Designing a minibinder against a Sphingobium phosphatase domain

The starting design is a 64-residue minibinder of four helices, modelled against a tyrosine-specific protein phosphatase domain-containing protein from Sphingobium chungbukense.

Target sequence: MEGIFANRLYRSGHLHGATGKDVEALRDIGFGLIVDLRRPRERAAAPAPDLGIDTIASDLAEHTTSPHVGFLEAGDLRPEAVQAYLLGYYQAAPFTAHFKPLVAGLLDALGQGERPVLVHCTAGKDRTGLAVAIAQSIAGASRQSVLVEFMRSNKRLVDPQFREQARAQILSICGRGPTDALIEAFAGVQAGPLEAALDAIHCAGGMNAYVAGLRSLNRDAAR

Starting binder sequence: MMTPEERKKLIEKAHEKAKRKFRKAGVDDRLITQYRRYLKALSDEELKEDERLGGKVFLLEQLI

In silico complex, binder last:
């Protein structure tokens, strides 16, 4: 992480398959907390190694049907329609019951103590990028700085092997060869969807109101 | 509610079907192995839904 959170906030994809050297490097950083943004079934499929580091994660089982699958199977796959779909997904993402408690834990850890924090999901781009963008915005980073950090997830798209695996996965879902634009939209990230998420927070009362809403998570916690 | 044997058979069927489909599309075999672990972690309801969807939720989750 550059800028405001240098040496305090780290991000990644899932840690499954980390080598002994990777584990050693992660331990050497001295993390005080790991925030795992993955769903229970994702964690079970790709368990992280035991690092001896406190980890928070959500036990909420979300719906079994993914709207992304429905969109890829039947939706309009023209670039404009794909962008509109992803805007809607990102607009809702900050407010889900799964995401909010994890962001609360992330912000609490960043506000307390000196030890670094790791936040990750499966791919390390969408859920992770959004969580990082929210933390940076609360800390006073400019919109442009937030977008620059978010867009770094696209560095992997220059790797032909990564692109071919993304193509193969999307092909298996939609049943037909995806365009480069579709691959980039789902295997990478775009600025527009992140801006839509941040705008949704603004429209819901701004970042201070969003943080206050995180602190009222207990309203239905016992249910 | 499925018995353990019924679950095992359904998981094996789903895994073999997905193995053929994923390989035909060029999906890395490491994801096929992860998919088997994914199937074992599903509730009975989730496993029945996955049978209908053929592993598409799993594949999409690898991209996000």
């Amino acid at each position: 992480m550059e800028g405001i959170f240098a040496n305090r906030l780290y991000r990644s994809g899932h840690l499954h398959g980390a080598t002994g050297k990777d584990v050693e490097a992660l331990r050497d950083i001295g993390f005080g907390l790991i925030v795992d943004l993955r769903r229970p079934r994702e964690r079970a499929a790709a368990p992280a190694p035991d690092l001896g580091i406190d980890t928070i994660a959500s036990d909420l089982a979300e719906h079994t049907t993914s709207p992304h699958v429905g969109f890829l199977e039947a939706g309009d796959l023209r670039p404009e329609a794909v962008q509109a779909y992803l805007l809607g997904y990102y607009q809702a993402a900050p407010f889900t019951a799964h995401f909010k408690p994890l962001v609360a834990g992330l912000l609490d850890a960043l506000g307390q103590g000196e030890r670094p924090v790791l936040v990750h999901c499966t791919a390390g781009k969408d859920r992770t990028g959004l969580a990082v963008a929210i933390a940076q915005s609360i800390a006073g980073a400019s919109r442009q700085s937030v977008l620059v950090e978010f867009m770094r997830s696209n560095k992997r798209l220059v790797d032909p092997q990564f692109r071919e695996q993304a193509r193969a996965q999307i092909l298996s879902i939609c049943g037909r060869g995806p365009t480069d634009a579709l691959i980039e939209a789902f295997a990478g990230v775009q600025a527009g969807p992140l801006e839509a998420a941040l705008d949704a927070i603004h429209c819901a009362g701004g970042m201070n109101a969003y943080v206050a809403g995180l602190r009222s998570l207990n309203r239905d916690a016992a249910r | 509610m499925m018995t353990p044997e019924e679950r095992k058979k359904l998981i094996e069927k789903a895994h073999e079907k997905a193995k053929r489909k994923f390989r035909k599309a060029g999906v890395d075999d490491r994801l096929i192995t992860q998919y088997r672990r994914y199937l074992k972690a599903l509730s009975d309801e989730e496993l029945k839904e996955d049978e209908r969807l053929g592993g598409k939720v799993f594949l999409l989750e690898q991209l996000i």

The binder's first helix and the following loop lie against the target helix that runs through Gln165, Gln169 and Ser172. Its second helix reaches the target's His16 and Ala45, while its fourth lays nonpolar side chains against Val69, Leu72, Ile173 and Phe186. Binder residues Glu46 and Glu61 form salt bridges with the target's Arg41.

All structures and binding outcomes here are computed predictions, and none has been measured. Each variant is compared with its parent, the best design up to that point.

Ala25Leu + Leu60Gly is predicted to weaken binding greatly, and the variant has no reliable pose. In the parent, Ala25 fits against the target's Leu171 and Ser172, while Leu60 meets His68, Leu72 and Phe186. Leucine may crowd the first site, and glycine both empties the second and tends to destabilize a helix. Either change could be responsible.

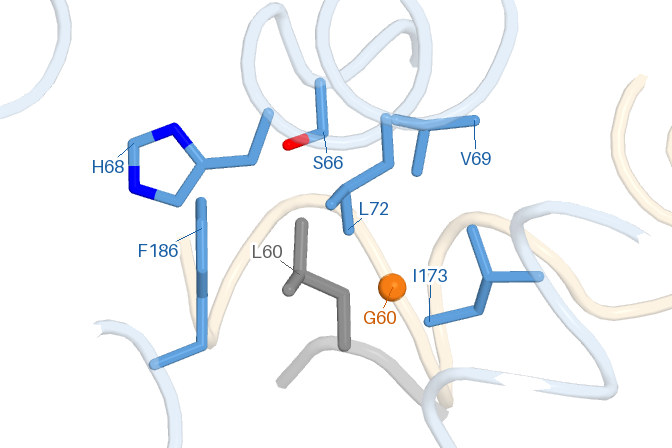
Leu60Gly is overlaid on the parent's pose near target residues His68, Leu72 and Phe186, with the old side chain gray, the new one orange and the target's residues blue. In every panel, a dashed line is a polar contact in that particular model; some don't hold up in repeat predictions, and the text doesn't count them.

With Lys21Ala + Lys56Arg, predicted affinity decreases sharply. The parent's Lys21 rests on the target's Ser172, and Lys56 lies against Ile173 and hydrogen bonds to its backbone. No dependable placement emerges for the variant. Alanine lacks lysine's reach, and arginine keeps the charge but presents it on a broader, flat group that may fit differently.

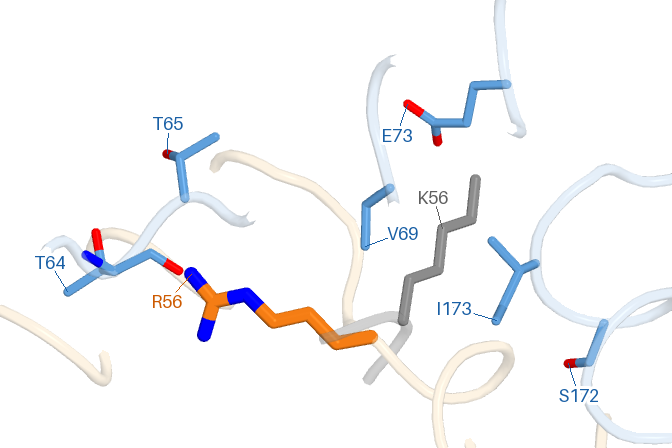
Lys56Arg is superimposed on the parent's pose beside the target's Glu73, Ser172 and Ile173.

Leu31Thr + Val57Glu ranks far lower, leaving the binder's position uncertain. Leu31 normally touches the target's Gln169, and Val57 touches Val69. Both replacements are more polar, and a carboxylate pressed against valine would give up water without gaining a partner, which may contribute to the loss.

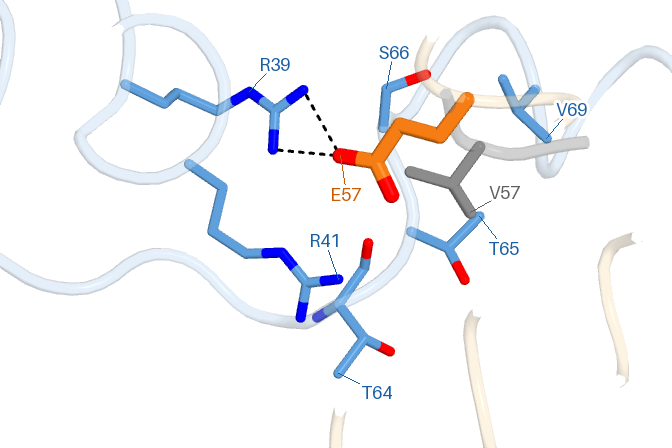
Val57Glu is shown with target residues Thr65, Ser66 and Val69.

Leu60Ala + Leu63Ile is predicted to diminish binding severely, and the complex cannot be modelled with confidence. Alanine shortens the side chain that meets the target's His68, Leu72 and Phe186. The parent's Leu63 contacts Ala166, Gln169 and Ile170, and its backbone hydrogen bonds to Lys125. Isoleucine has the same volume but branches nearer the backbone, so altered shape here may compound lost bulk at position 60.

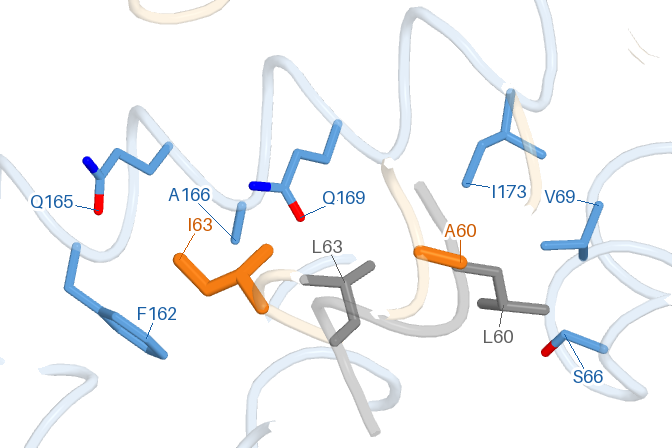
Leu63Ile and Leu60Ala appear among the target's Val69, Ala166, Gln169 and Ile173.

For Phe58Leu + Leu59Val, predicted affinity again decreases steeply, with no trustworthy pose. The parent's Phe58 only grazes the target's Ala45, whereas Leu59 sits against Ser172 and Ile173. Valine may be too short to preserve that fit, although losing the aromatic ring could also disturb the binder's own packing. The starting design remains the parent.

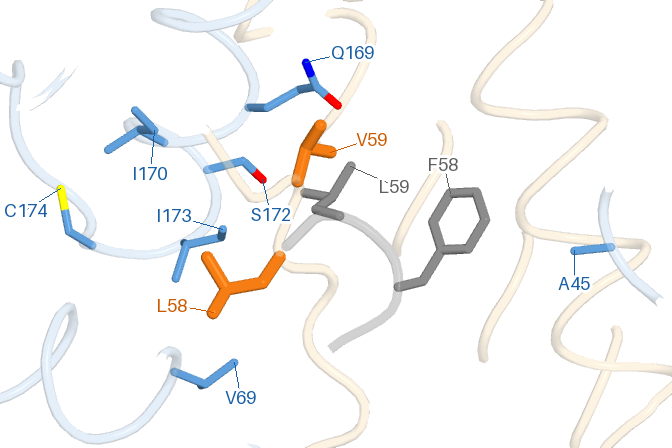
Leu59Val and Phe58Leu are laid over the parent's pose near target residues Ala45, Ser172 and Ile173.

Arg30Glu is predicted to strengthen binding. Arg30, in the second helix, has no persistent contact with the target, but glutamate forms a hydrogen bond to His16. A carboxylate can accept a hydrogen bond from the histidine ring, which plausibly explains the gain. Elsewhere, the binder's Glu49 now meets Thr65 and its Leu59 meets Gln169. This variant becomes the parent.

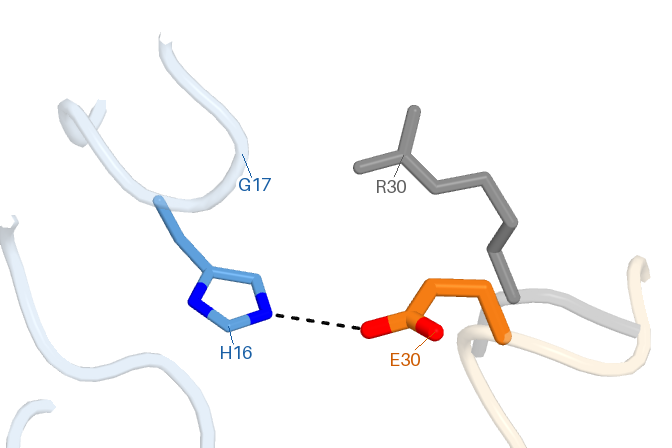
Arg30Glu is shown next to the target's His16 and Gly17.

Gln34Glu + Lys56Met ranks much lower than this new parent and yields no convincing complex. Gln34 lies on the target's Ala45, where glutamate would bring a charge to a small nonpolar side chain. Lys56 contacts Leu72 and Ile173 and hydrogen bonds to the Ile173 backbone. Methionine can imitate lysine's hydrocarbon stem but has no amino group to donate such a bond.

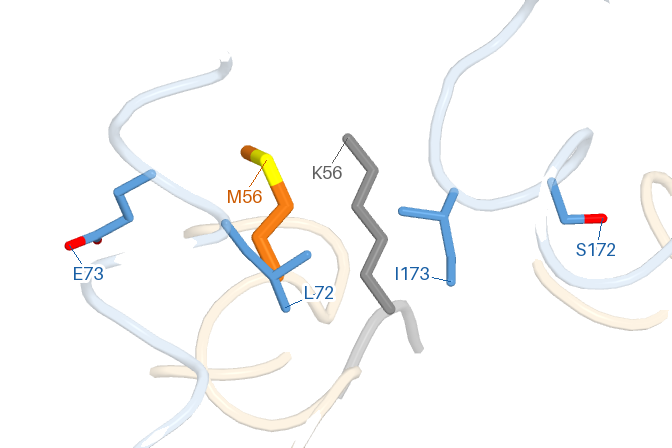
Lys56Met is placed on the parent's pose with target residues Leu72, Glu73 and Ile173.

Tyr38Leu + Leu63Phe is predicted to weaken binding substantially. In the parent, Tyr38 leans on the target's Arg41, and Leu63 fits among Ala166, Gln169, Ile170 and Phe186. The variant's arrangement is unresolved, but it removes an aromatic ring from beside an arginine, often a favorable pairing, and adds one where space may be limited.

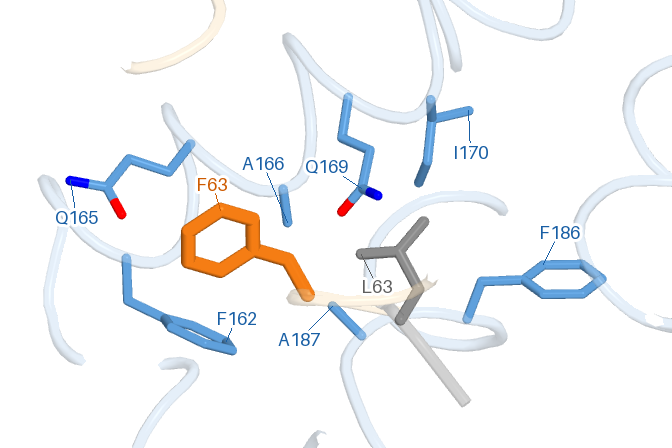
Leu63Phe is drawn among the target's Ala166, Gln169, Ile170 and Phe186.

A large decrease in predicted affinity follows Glu46Asp + Leu53Phe, and the binder finds no well-defined position. The parent's Glu46 forms a salt bridge with the target's Arg41, and its Leu53 covers Val69. Aspartate keeps the charge but may fall short of the arginine, while phenylalanine may be too bulky against the valine.

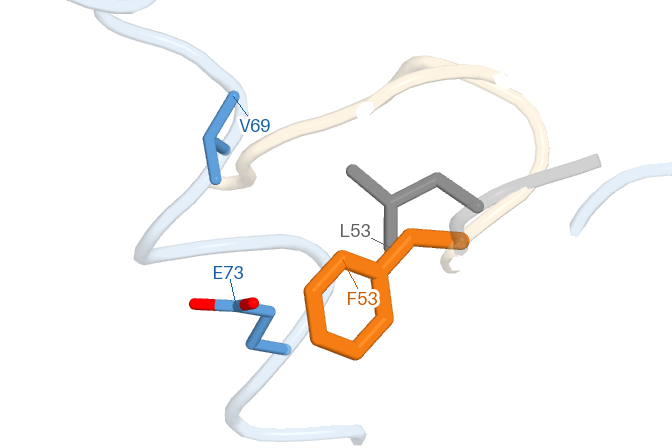
Leu53Phe is overlaid on the parent's pose beside target residues Val69 and Glu73.

Arg37Thr + Leu59His ranks far lower, without a credible pose. Arg37 reaches out to hydrogen bond with the target's His16 and the backbone of Ala45, a span that threonine is unlikely to cover. Leu59 lies against Gln169, Ser172 and Ile173, where histidine would put a polar ring in place of a flexible nonpolar group.

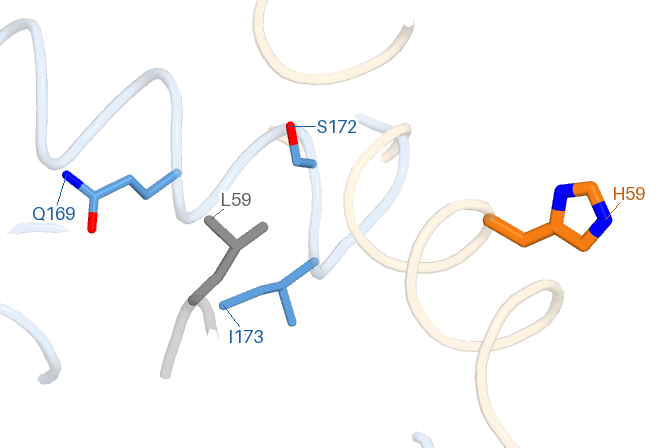
Leu59His is superimposed on the parent's pose near the target's Gln169, Ser172 and Ile173.

Lys21Ala on its own is predicted to diminish binding markedly. In this parent, lysine rests on the target's Ser172 and hydrogen bonds to its backbone, whereas alanine makes no lasting contact. The binder shifts, Ala25 leaves Leu171, and the backbone hydrogen bonds from Ala25 to Arg167 and from Gly26 to Gln165 disappear. The lysine therefore seems to help position the end of the first helix. Its removal might also account for the earlier Lys21Ala + Lys56Arg result, so that pair says little about arginine.

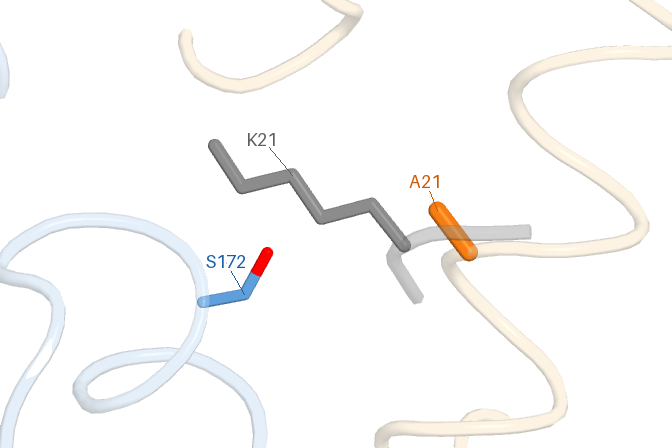
Lys21Ala is shown opposite the target's Ser172.

With Lys21Asn + Glu30Phe, predicted affinity decreases greatly and the model settles on no reliable pose. Asparagine can form hydrogen bonds, but may be too short to reach the target's Ser172 as lysine does. The phenylalanine side chain cannot reproduce glutamate's hydrogen bond to His16. Two polar contacts are thus at risk together.

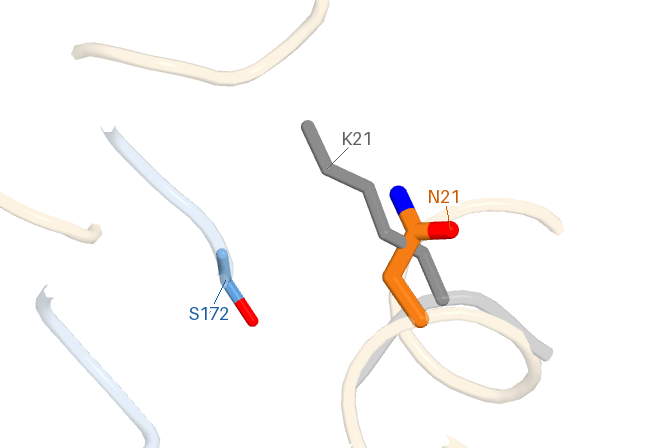
Lys21Asn is laid over the parent's pose next to target residue Ser172.

Leu31Phe + Glu49Asp ranks well below the parent, a large drop that leaves the binding geometry in doubt. Leu31 contacts the target's Gln169, and Glu49 contacts Thr65. Each replacement keeps its chemical class while altering size, which suggests sensitivity to shape at one site or both.

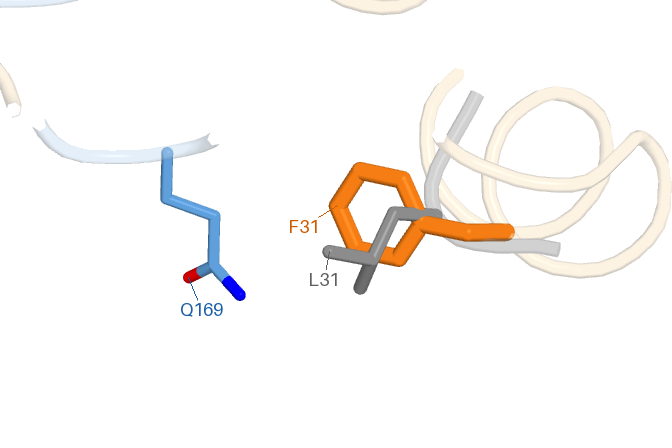
Leu31Phe is placed on the parent's pose beside the target's Gln169.

Gln34Trp is predicted to weaken binding drastically, and no confident placement remains. The parent's glutamine lies against the target's Ala45. Since this change comes alone, the loss belongs to position 34, probably because the large, rigid indole does not fit where a slender side chain does. The parent still carries only Arg30Glu.

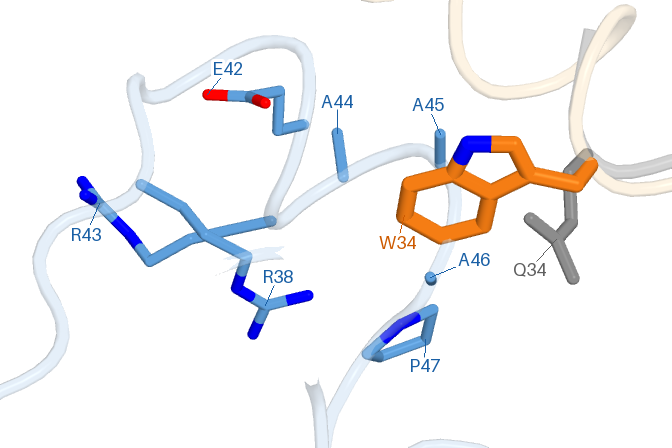
Gln34Trp is overlaid on the parent's pose near target residues Ala44, Ala45, Ala46 and Pro47.

Tyr35His + Leu42Ile is predicted to boost binding. Neither tyrosine nor histidine at position 35 holds a contact with the target, and isoleucine at loop position 42 meets Arg41 just as leucine does. The binder's Gln34 gains a contact with Ala46, while Glu49 loses Thr65, Leu59 loses Ser172 and Gly26 loses its hydrogen bond to Gln165. These contacts do not readily explain the gain, and neither change can be credited alone. Both join Arg30Glu in the new parent.

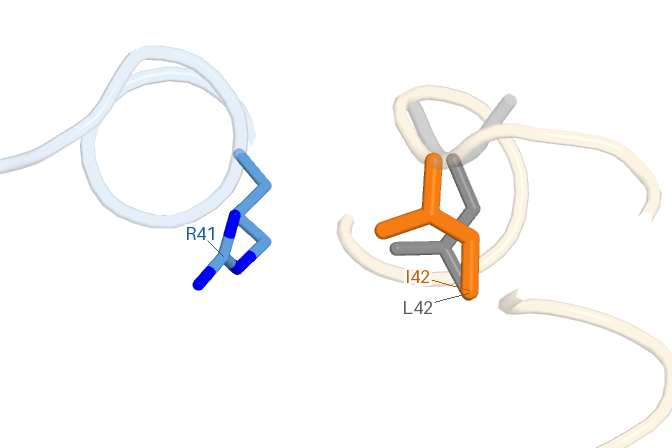
Leu42Ile is shown against the target's Arg41.

Ala25Met + Glu30Ser ranks far lower. Ala25 touches the target's Leu171 and Ser172, whereas methionine lies across Ala168, Gln169 and Ser172. The binder's Val27 loses Ala168 and Gln169, and Leu31 also loses Gln169, suggesting that methionine displaces its neighbors. Meanwhile, serine fails to keep glutamate's hydrogen bond to His16. New contacts, including a salt bridge from the binder's Lys56 to Glu73, evidently do not compensate.

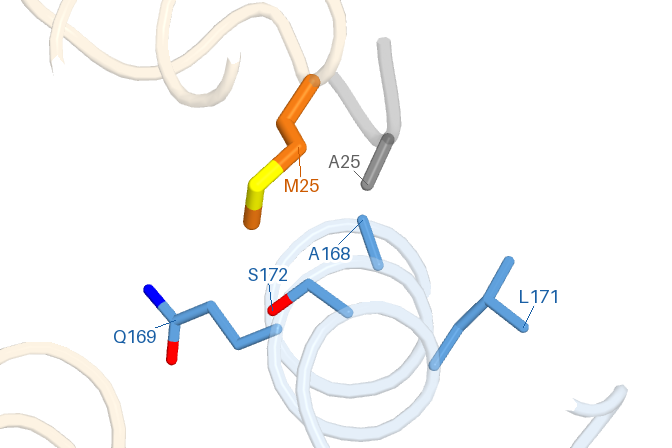
Ala25Met is drawn with target residues Ala168, Gln169, Leu171 and Ser172.

Phe22Asn + Leu59Ser brings a steep decrease in predicted affinity, with no dependable model of the complex. Phe22 only brushes the target's Ser172, but may help support the binder's fold. Leu59 contacts Gln169 and Ile173, and a small, polar serine would probably leave that surface poorly covered.

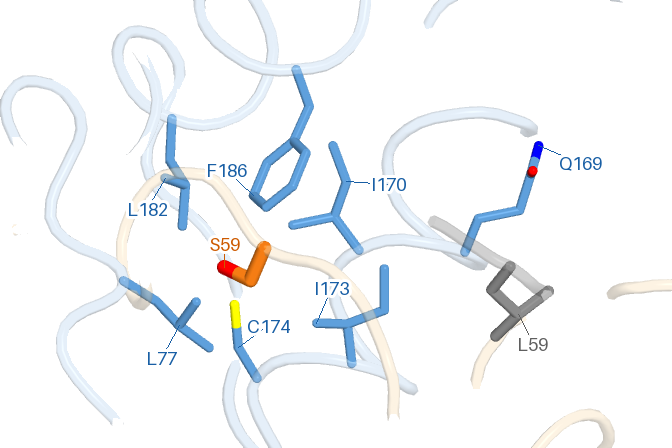
Leu59Ser is superimposed on the parent's pose among the target's Gln169, Ile170, Ile173 and Phe186.

The best design overall is Arg30Glu + Tyr35His + Leu42Ile. It ranks far higher than the starting design, and its interface is predicted with confidence.

Final binder sequence: MMTPEERKKLIEKAHEKAKRKFRKAGVDDELITQHRRYLKAISDEELKEDERLGGKVFLLEQLI

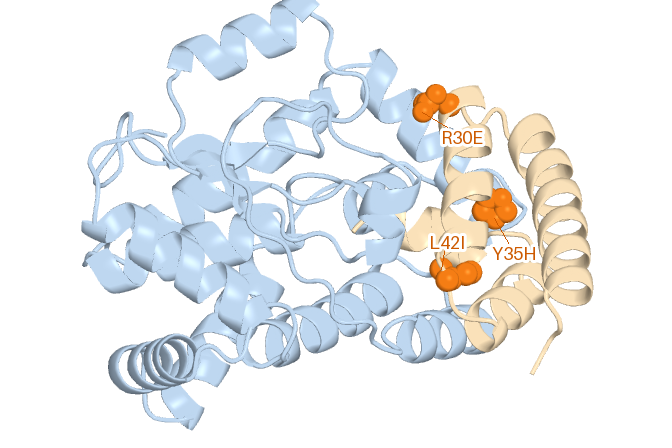
The final complex is shown with the target pale blue, the binder pale orange and the side chains that differ from the start as orange spheres.

The predictions favor a binder with a closely fitted nonpolar face on its fourth helix. Leu59 covers the target's Gln169 and Ile173, Leu60 meets His68, Phe71, Leu72 and Phe186, and Leu63 contacts Gln169 and Phe186. Nearby, the binder's Leu53 covers Val69, and its Ala25, Val27 and Leu31 fit along the target helix from Ala168 to Ser172. Every variant that alters these residues ranks far lower, though each carries two changes, so individual requirements remain inferences.

Around this face, the predictions favor polar side chains with enough reach. Glutamate at position 30, bonded to the target's His16, is the one gain traced to a single change. The binder's Glu46 and Glu61 pair with Arg41, which is also flanked by its Tyr38 and Ile42. Its Arg52 pairs with Glu73, while Arg37 and Lys56 bond to the backbones of Ala45 and Ile173. Histidine at 35 and isoleucine at 42 are supported as a pair.

The clearest changes to avoid are tryptophan at 34 and alanine at 21, although Lys21 is not among the final design's interface contacts. More tentatively, the predictions disfavor bulk at 25, smaller or polar replacements for the fourth helix's leucines, and shortening the side chains that reach the target's His16 and Arg41.